Researcher: The target is an Enterocin A Immunity family protein from Bacillota, possibly just one domain of it. The site spans helices and adjoining loops.

Target sequence: MSRKKKRMLEENALLARAYDLILNKETAEDERIKLVEFKNAVEDRKDFELQTMKLARGLRLLALSKFNNKKNLSPEVGKLYMDISSTGFF

Starting minibinder: HLTLRAFVINITKQLDKLRRAAEAGKASLTALKQGSEDTIGLINIVKNGDLEEAERANALRRLNRSLKTLTEAVAAS

The two are predicted to dock like this:
């Protein structure tokens, strides 16, 4: 499998996952806003790697705020954050 | 559910990597500024969070080390 094809499959999988979480009832509204921003930017053909990094940072900041208020990211959004978190620095 | 412990471990590890990049002169100013802000936020959560004392002490030691390097690198740029 070519490097380009593998990257395209991974990008499509992440976008599909974002769609699923946007529709998930457990997703908090502030989390959904970040996911919609990511989805719209990727669909607007903006740089996928940059948008993933922005999503990771956005979710990290929400997690910090929620932990500070004795709350948590929703289960699947928290899992998404952990899966993409290594890309979160510019 | 993402636990506080798992979150602290994850971010502390990434901030350690950023600190090492900063020491090597390989971190962008944007990364240094964002890393500094995130380190400060995480220190506050670690101080007040539901963690075992040994885990808290270890996390604070690593985060304070990262904060020092990152803020000095921002100031120097």
């Amino acid at each position: 499998m070519s490097r380009k094809k593998k990257r395209m499959l991974e990008e499509n999988a992440l976008l599909a996952r974002a769609y699923d979480l946007i529709l998930n009832k457990e997703t908090a509204e502030d989390e959904r806003i970040k996911l919609v921003e990511f989805k719209n930017a990727v669909e607007d053909r903006k740089d996928f790697e940059l948008q993933t990094m922005k999503l990771a940072r956005g979710l990290r900041l929400l997690a910090l705020s929620k932990f500070n208020n004795k709350k948590n990211l929703s289960p699947e959004v928290g899992k998404l954050y952990m899966d993409i978190s290594s890309t979160g620095f510019f | 559910h993402l636990t506080l412990r798992a979150f602290v471990i994850n971010i502390t590890k990434q901030l350690d990597k950023l600190r090492r990049a900063a020491e090597a002169g390989k971190a962008s100013l944007t990364a240094l500024k964002q890393g500094s802000e995130d380190t400060i936020g995480l220190i506050n959560i670690v101080k007040n969070g539901d963690l075992e004392e040994a885990e808290r002490a270890n996390a604070l030691r690593r985060l304070n080390r990262s904060l020092k390097t990152l803020t000095e690198a921002v100031a120097a740029s």

How do they meet?

Modeller: All structures and outcomes here are computed, so experiments might show different effects on binding. The binder's opening loop and first helix lie against target Phe67, Tyr81 and Met82 and extend to Phe89. Its second helix covers target Leu64 and Phe90 and forms salt bridges with Arg57 and Arg60. Each round compares a swap with the working design, the best so far.

Researcher: What does p.Leu4Ser do in the first helix?

Modeller: It is predicted to diminish binding. Serine still touches target Phe67, but a small polar group probably covers that ring less well than leucine. Binder Asn10 also loses its hydrogen bond to target Tyr81.

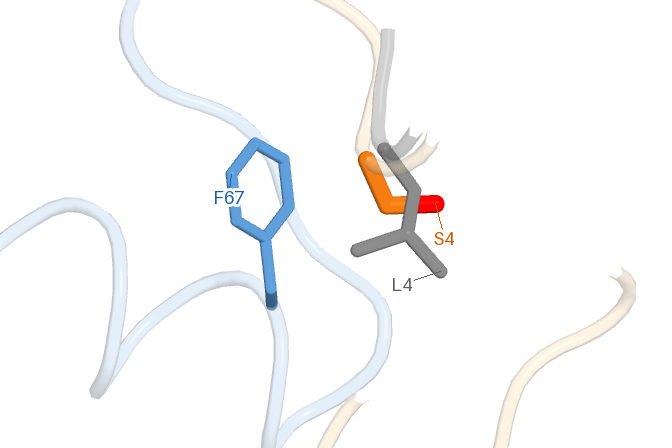
The p.Leu4Ser swap beside target Phe67, with the old side chain gray, the new one orange and target residues blue. Dashes in these pictures mark polar contacts in a single prediction; the description keeps to bonds found in a majority of the models.

Researcher: And p.Thr30Glu, in the second helix?

Modeller: Predicted binding is essentially unchanged, so threonine stays. Glutamate gives up the contact with target Phe90, but binder Gln14, Leu15 and Leu18 pick up that ring, which may compensate.

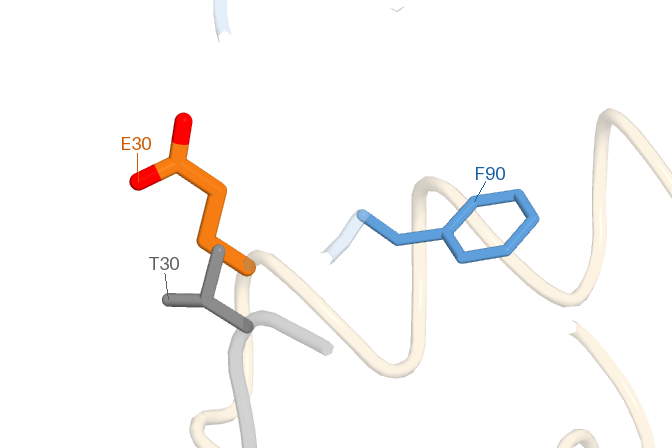
The p.Thr30Glu swap with target Phe90.

Researcher: How does p.Gln14Phe fare in the first helix?

Modeller: It underperforms in silico. Glutamine rests against target Phe89, whereas phenylalanine meets Arg60 and Phe90. Binder Leu15 and Leu18 also lose target Phe89, suggesting that the ring rearranges the local packing unfavorably.

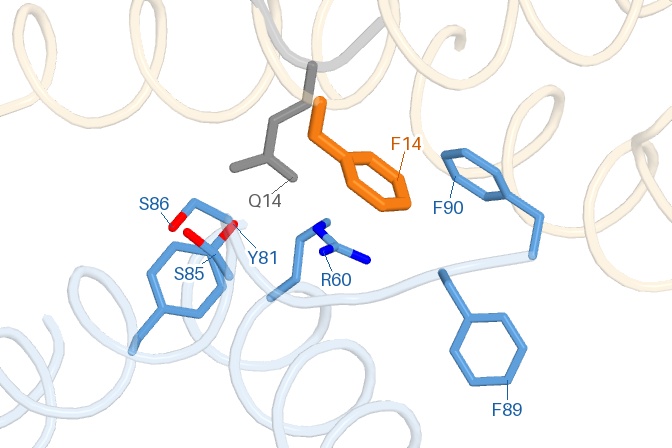
The p.Gln14Phe swap among target Arg60, Tyr81, Phe89 and Phe90.

Researcher: What about p.Leu2Val in the opening loop?

Modeller: Predicted affinity holds steady, and leucine remains. Valine trades target Phe67 for Gly78 while keeping Met82 and the backbone hydrogen bond to Asn72. Either aliphatic side chain seems adequate.

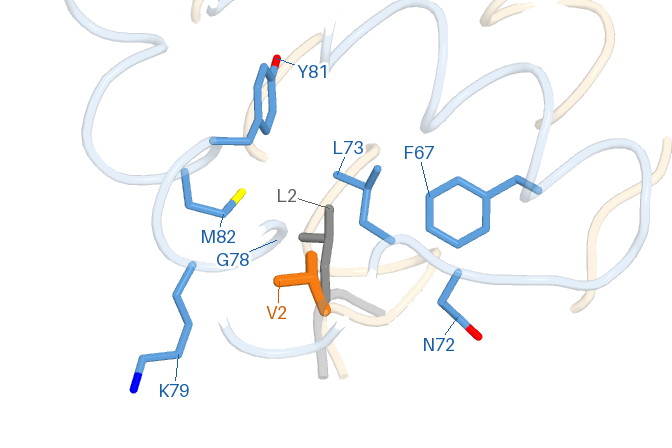
The p.Leu2Val swap near target Phe67, Asn72, Gly78 and Met82.

Researcher: What follows from p.Glu37Pro in the second helix?

Modeller: The modelled interface deteriorates severely. Glutamate forms a salt bridge with target Arg57, while the variant has no reliable placement. Proline lacks both the charge and a backbone amide hydrogen, so it may also disrupt the helix.

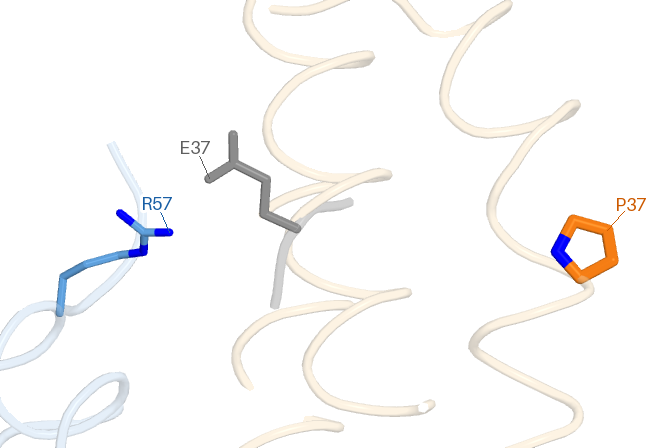
The p.Glu37Pro variant laid onto the earlier pose, beside target Arg57.

Researcher: Back in the first helix, what does p.Leu4Gln give?

Modeller: Predicted binding is reduced. Glutamine still reaches target Phe67, but binder Asn10 again loses its bond to target Tyr81. Since short and long polar replacements both fall behind, leucine's hydrophobicity probably matters.

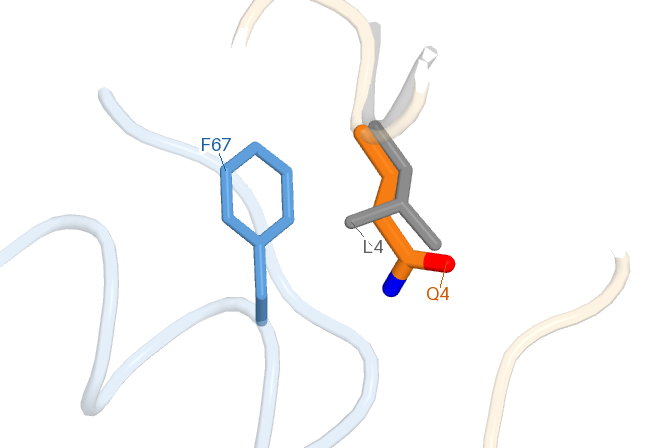
The p.Leu4Gln swap beside target Phe67.

Researcher: And p.Phe7Leu, a turn further along?

Modeller: It performs about equally in silico, so phenylalanine is retained. Leucine keeps target Ala63 and Phe67 but misses Arg60, Leu64 and Tyr81. Binder Asn10 and Ile11 gain packing against target Tyr81 and Leu64, respectively, perhaps filling the gap.

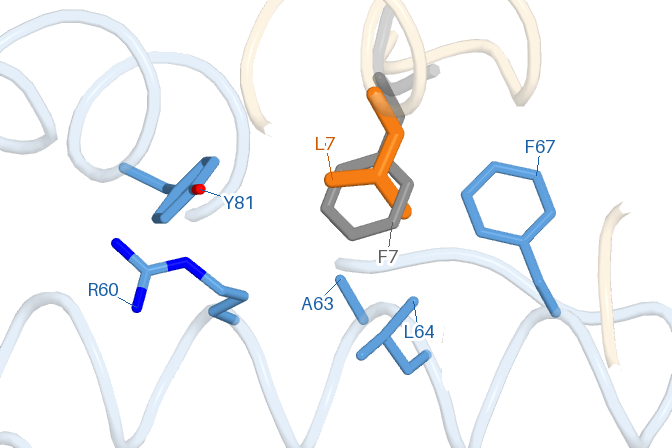
The p.Phe7Leu swap among target Arg60, Ala63, Leu64, Phe67 and Tyr81.

Researcher: What happens with p.Ile45Val in the second helix?

Modeller: Predicted affinity increases, and Val45 enters the working design. Both side chains touch target Leu64 and Phe67, but binder Asn48 now gains a backbone hydrogen bond with target Lys70. The smaller residue may let this end of the helix settle closer.

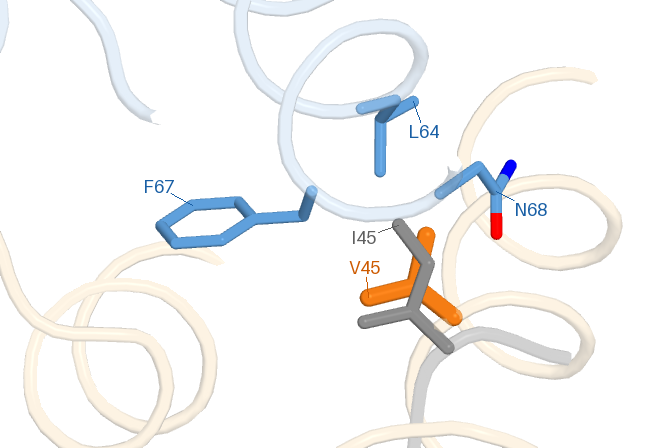
The p.Ile45Val swap with target Leu64, Phe67 and Asn68.

Researcher: How about p.Gln34Tyr in the same helix?

Modeller: It is predicted to diminish binding sharply. Glutamine lies against target Arg57 and Phe90, whereas tyrosine finds no lasting partner. The binder shifts, its Leu2 losing the bond to target Asn72 and its Asp38 the bridge to target Arg57. The rigid ring may not fit.

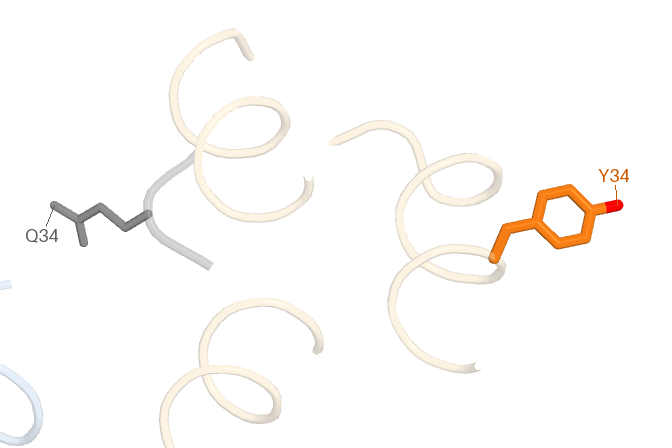
The p.Gln34Tyr swap, with the old binder laid onto the new pose and no target residue close enough to draw.

Researcher: What does p.Ser28Glu do in the loop between those helices?

Modeller: Predicted binding is greatly reduced. Serine only grazes target Phe90 in the working design, yet with glutamate no dependable bound arrangement emerges. So light a contact hardly explains the loss.

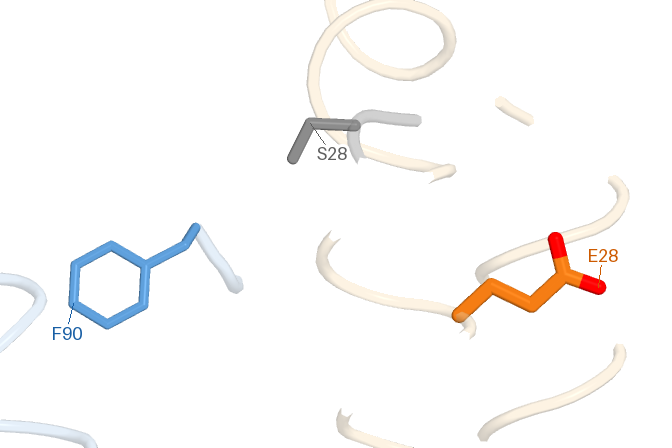
The p.Ser28Glu variant laid onto the earlier pose, with target Phe90.

Researcher: And p.Ser28Phe at that position?

Modeller: It also underperforms badly in silico, leaving the binder's placement uncertain. With charged and aromatic replacements both costly, the loop may need serine's small size or its hydroxyl.

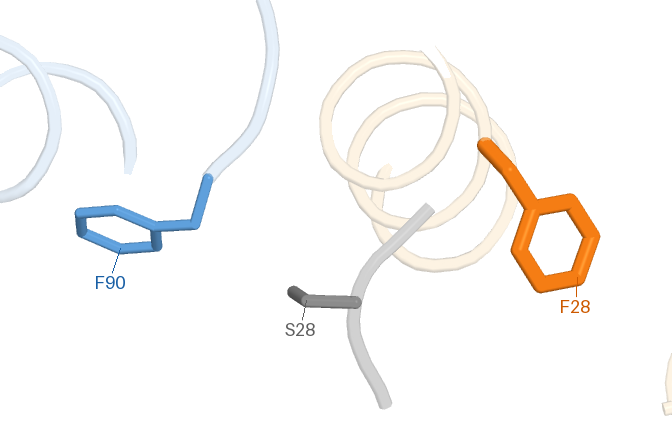
The p.Ser28Phe variant laid onto the earlier pose, with target Phe90.

Researcher: What comes of p.Leu18Tyr in the first helix?

Modeller: Predicted affinity decreases. Tyrosine keeps leucine's contact with target Phe89 and adds Phe90, so the contacts alone do not account for the decline.

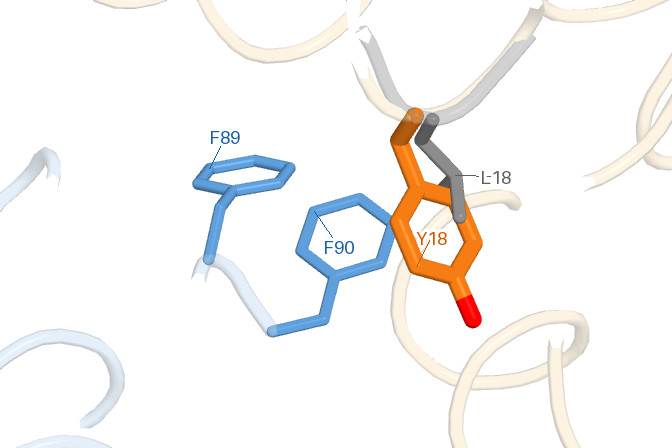
The p.Leu18Tyr swap beside target Phe89 and Phe90.

Researcher: How does p.Val45Tyr compare in the second helix?

Modeller: The modelled interface deteriorates. Tyrosine retains target Leu64 and gains a backbone hydrogen bond with Asn68, but loses Phe67. The bond between binder Asn48 and target Lys70 also disappears, consistent with this spot preferring a compact residue.

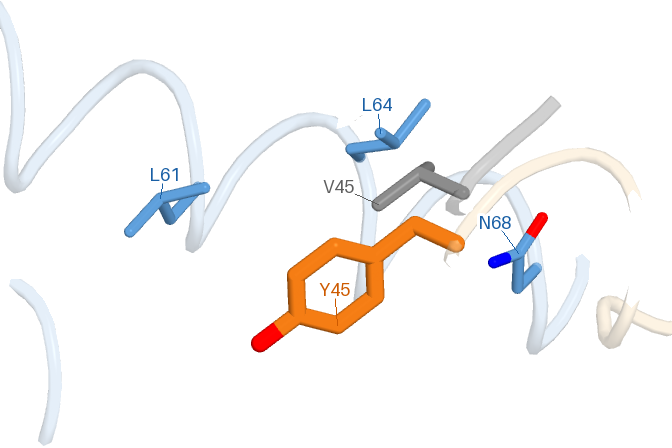
The p.Val45Tyr swap near target Leu61, Leu64 and Asn68, with the old binder laid onto the new pose.

Researcher: And p.Asp38Trp, midway along that helix?

Modeller: It is predicted to boost binding, so Trp38 joins Val45 in the working design. Aspartate forms salt bridges with target Arg57 and Arg60 and touches Phe89. Tryptophan instead spreads across target Arg60, Leu61, Leu64 and Phe90. Burying this largely nonpolar patch, including arginine's hydrocarbon stem, plausibly outweighs the lost bridges and the hydrogen bonds lost to target Asn72 and Ser85.

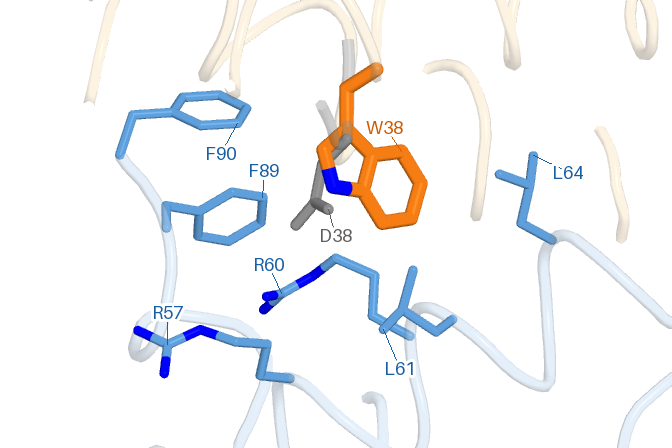
The p.Asp38Trp swap among target Arg57, Arg60, Leu61, Leu64, Phe89 and Phe90.

Researcher: What about p.Gly49Ile, in the loop after the second helix?

Modeller: This round underperforms in silico. Glycine brushes target Lys70, while isoleucine makes no persistent contact and binder Val45 loses target Leu64. The turn may depend on glycine's backbone freedom.

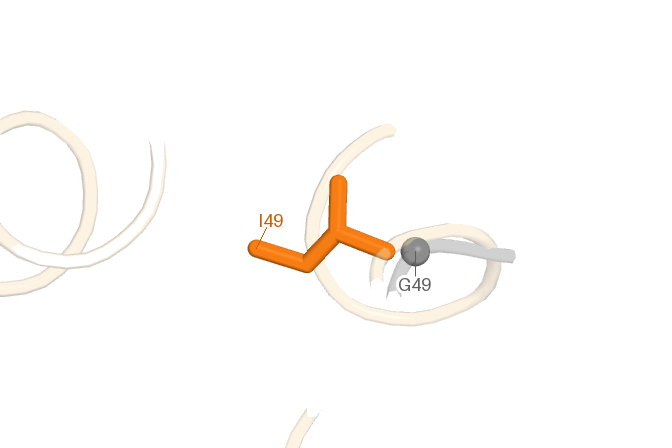
The p.Gly49Ile swap, with the old binder laid onto the new pose and no target residue close enough to draw.

Researcher: What is the effect of p.Thr3Trp in the opening loop?

Modeller: Predicted affinity decreases steeply. Threonine scarcely meets target Phe67, whereas tryptophan lies against Phe67, Leu73, Gly78 and Met82. It appears to displace its neighbors: binder His1 loses target Pro75, and binder Leu2 loses target Phe67 and Gly78.

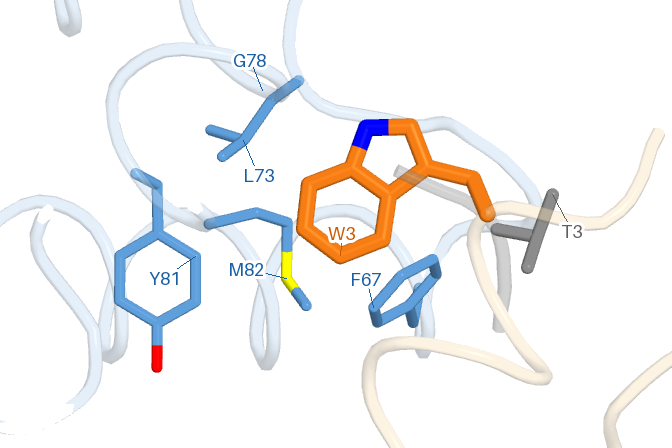
The p.Thr3Trp swap with target Phe67, Leu73, Gly78, Tyr81 and Met82.

Researcher: And p.Ile11Phe in the first helix?

Modeller: Predicted binding is about the same, so isoleucine stays. The ring keeps target Arg60 and adds Leu64 and Phe89. Binder Asn10 gains a hydrogen bond to target Ser85 but loses the one to Tyr81, and such trades may cancel out.

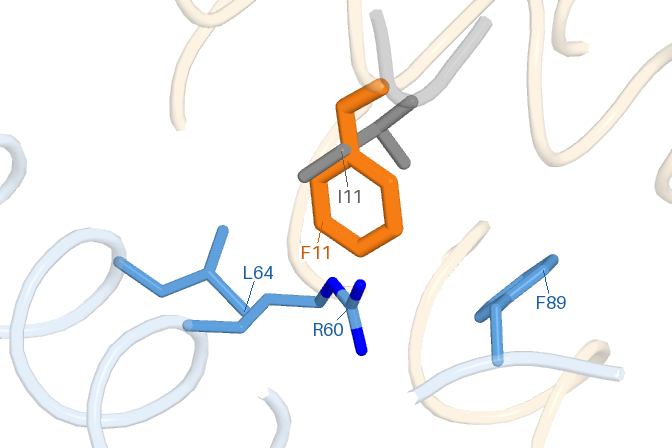
The p.Ile11Phe swap beside target Arg60, Leu64 and Phe89.

Researcher: How does p.His1Met fare at the binder's tip?

Modeller: The modelled interface is comparable, and histidine remains. Histidine rests on target Pro75, while methionine only skims Asn72, Pro75 and Lys79, suggesting that this terminal packing contributes little.

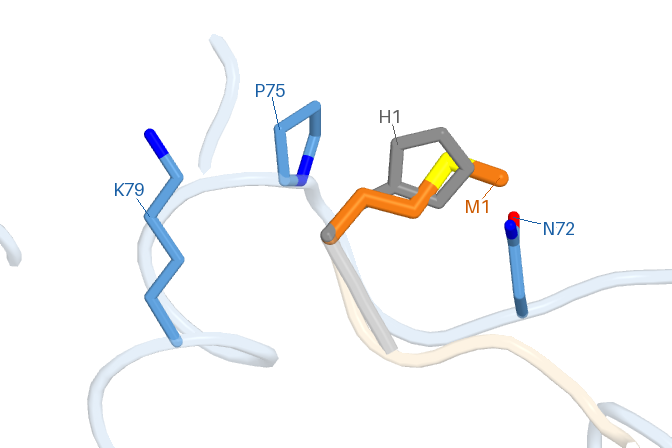
The p.His1Met swap near target Asn72, Pro75 and Lys79.

Researcher: What does p.Gly35Ala do in the second helix?

Modeller: Predicted binding is improved, and the working design takes Ala35. Glycine hardly reaches target Phe90, whereas alanine sits against it. The added methyl probably fills a small gap and steadies the helix. Binder Leu2 also regains its backbone hydrogen bond with target Asn72.

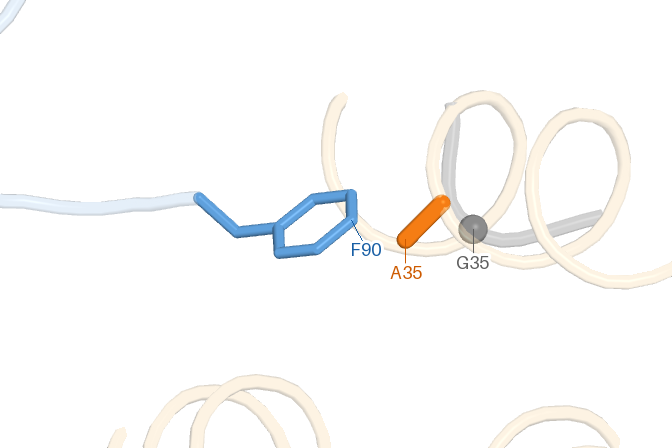
The p.Gly35Ala swap beside target Phe90.

Researcher: Which design ranks highest overall?

Modeller: The one carrying p.Gly35Ala/p.Asp38Trp/p.Ile45Val, which far outperforms the start in silico and has a confidently predicted interface.

Final sequence: HLTLRAFVINITKQLDKLRRAAEAGKASLTALKQASEWTIGLINVVKNGDLEEAERANALRRLNRSLKTLTEAVAAS

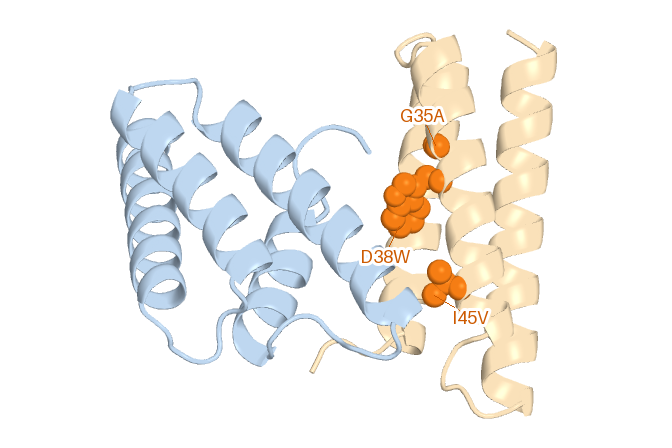
The whole final complex, with the target pale blue, the binder pale orange and side chains that differ from the start as orange spheres.

Researcher: What does this target want from a binder?

Modeller: The predictions favor nonpolar side chains sized to each spot. On the binder's second helix, that means a small Ala35 against target Phe90, a broad Trp38 across target Arg60, Leu64 and Phe90, and a compact Val45 against target Leu64 and Phe67. Target Phe67 also prefers leucine to the polar residues tried at binder position 4, while binder positions 2, 7 and 11 tolerate some variation in hydrophobic size.

Modelled hydrogen bonds border this core: binder Asn10 and Gln14 engage target Tyr81, binder Lys17 reaches the backbone of target Ser86 and Gly88, and binder Leu2 and Asn48 make backbone bonds with target Asn72 and Lys70, respectively.

In the binder, the predictions also favor keeping Ser28 and Gly49 in the loops, and avoiding proline at 37 and bulky aromatics at 3, 14, 18, 34 and 45, even where a larger ring touches more of the target.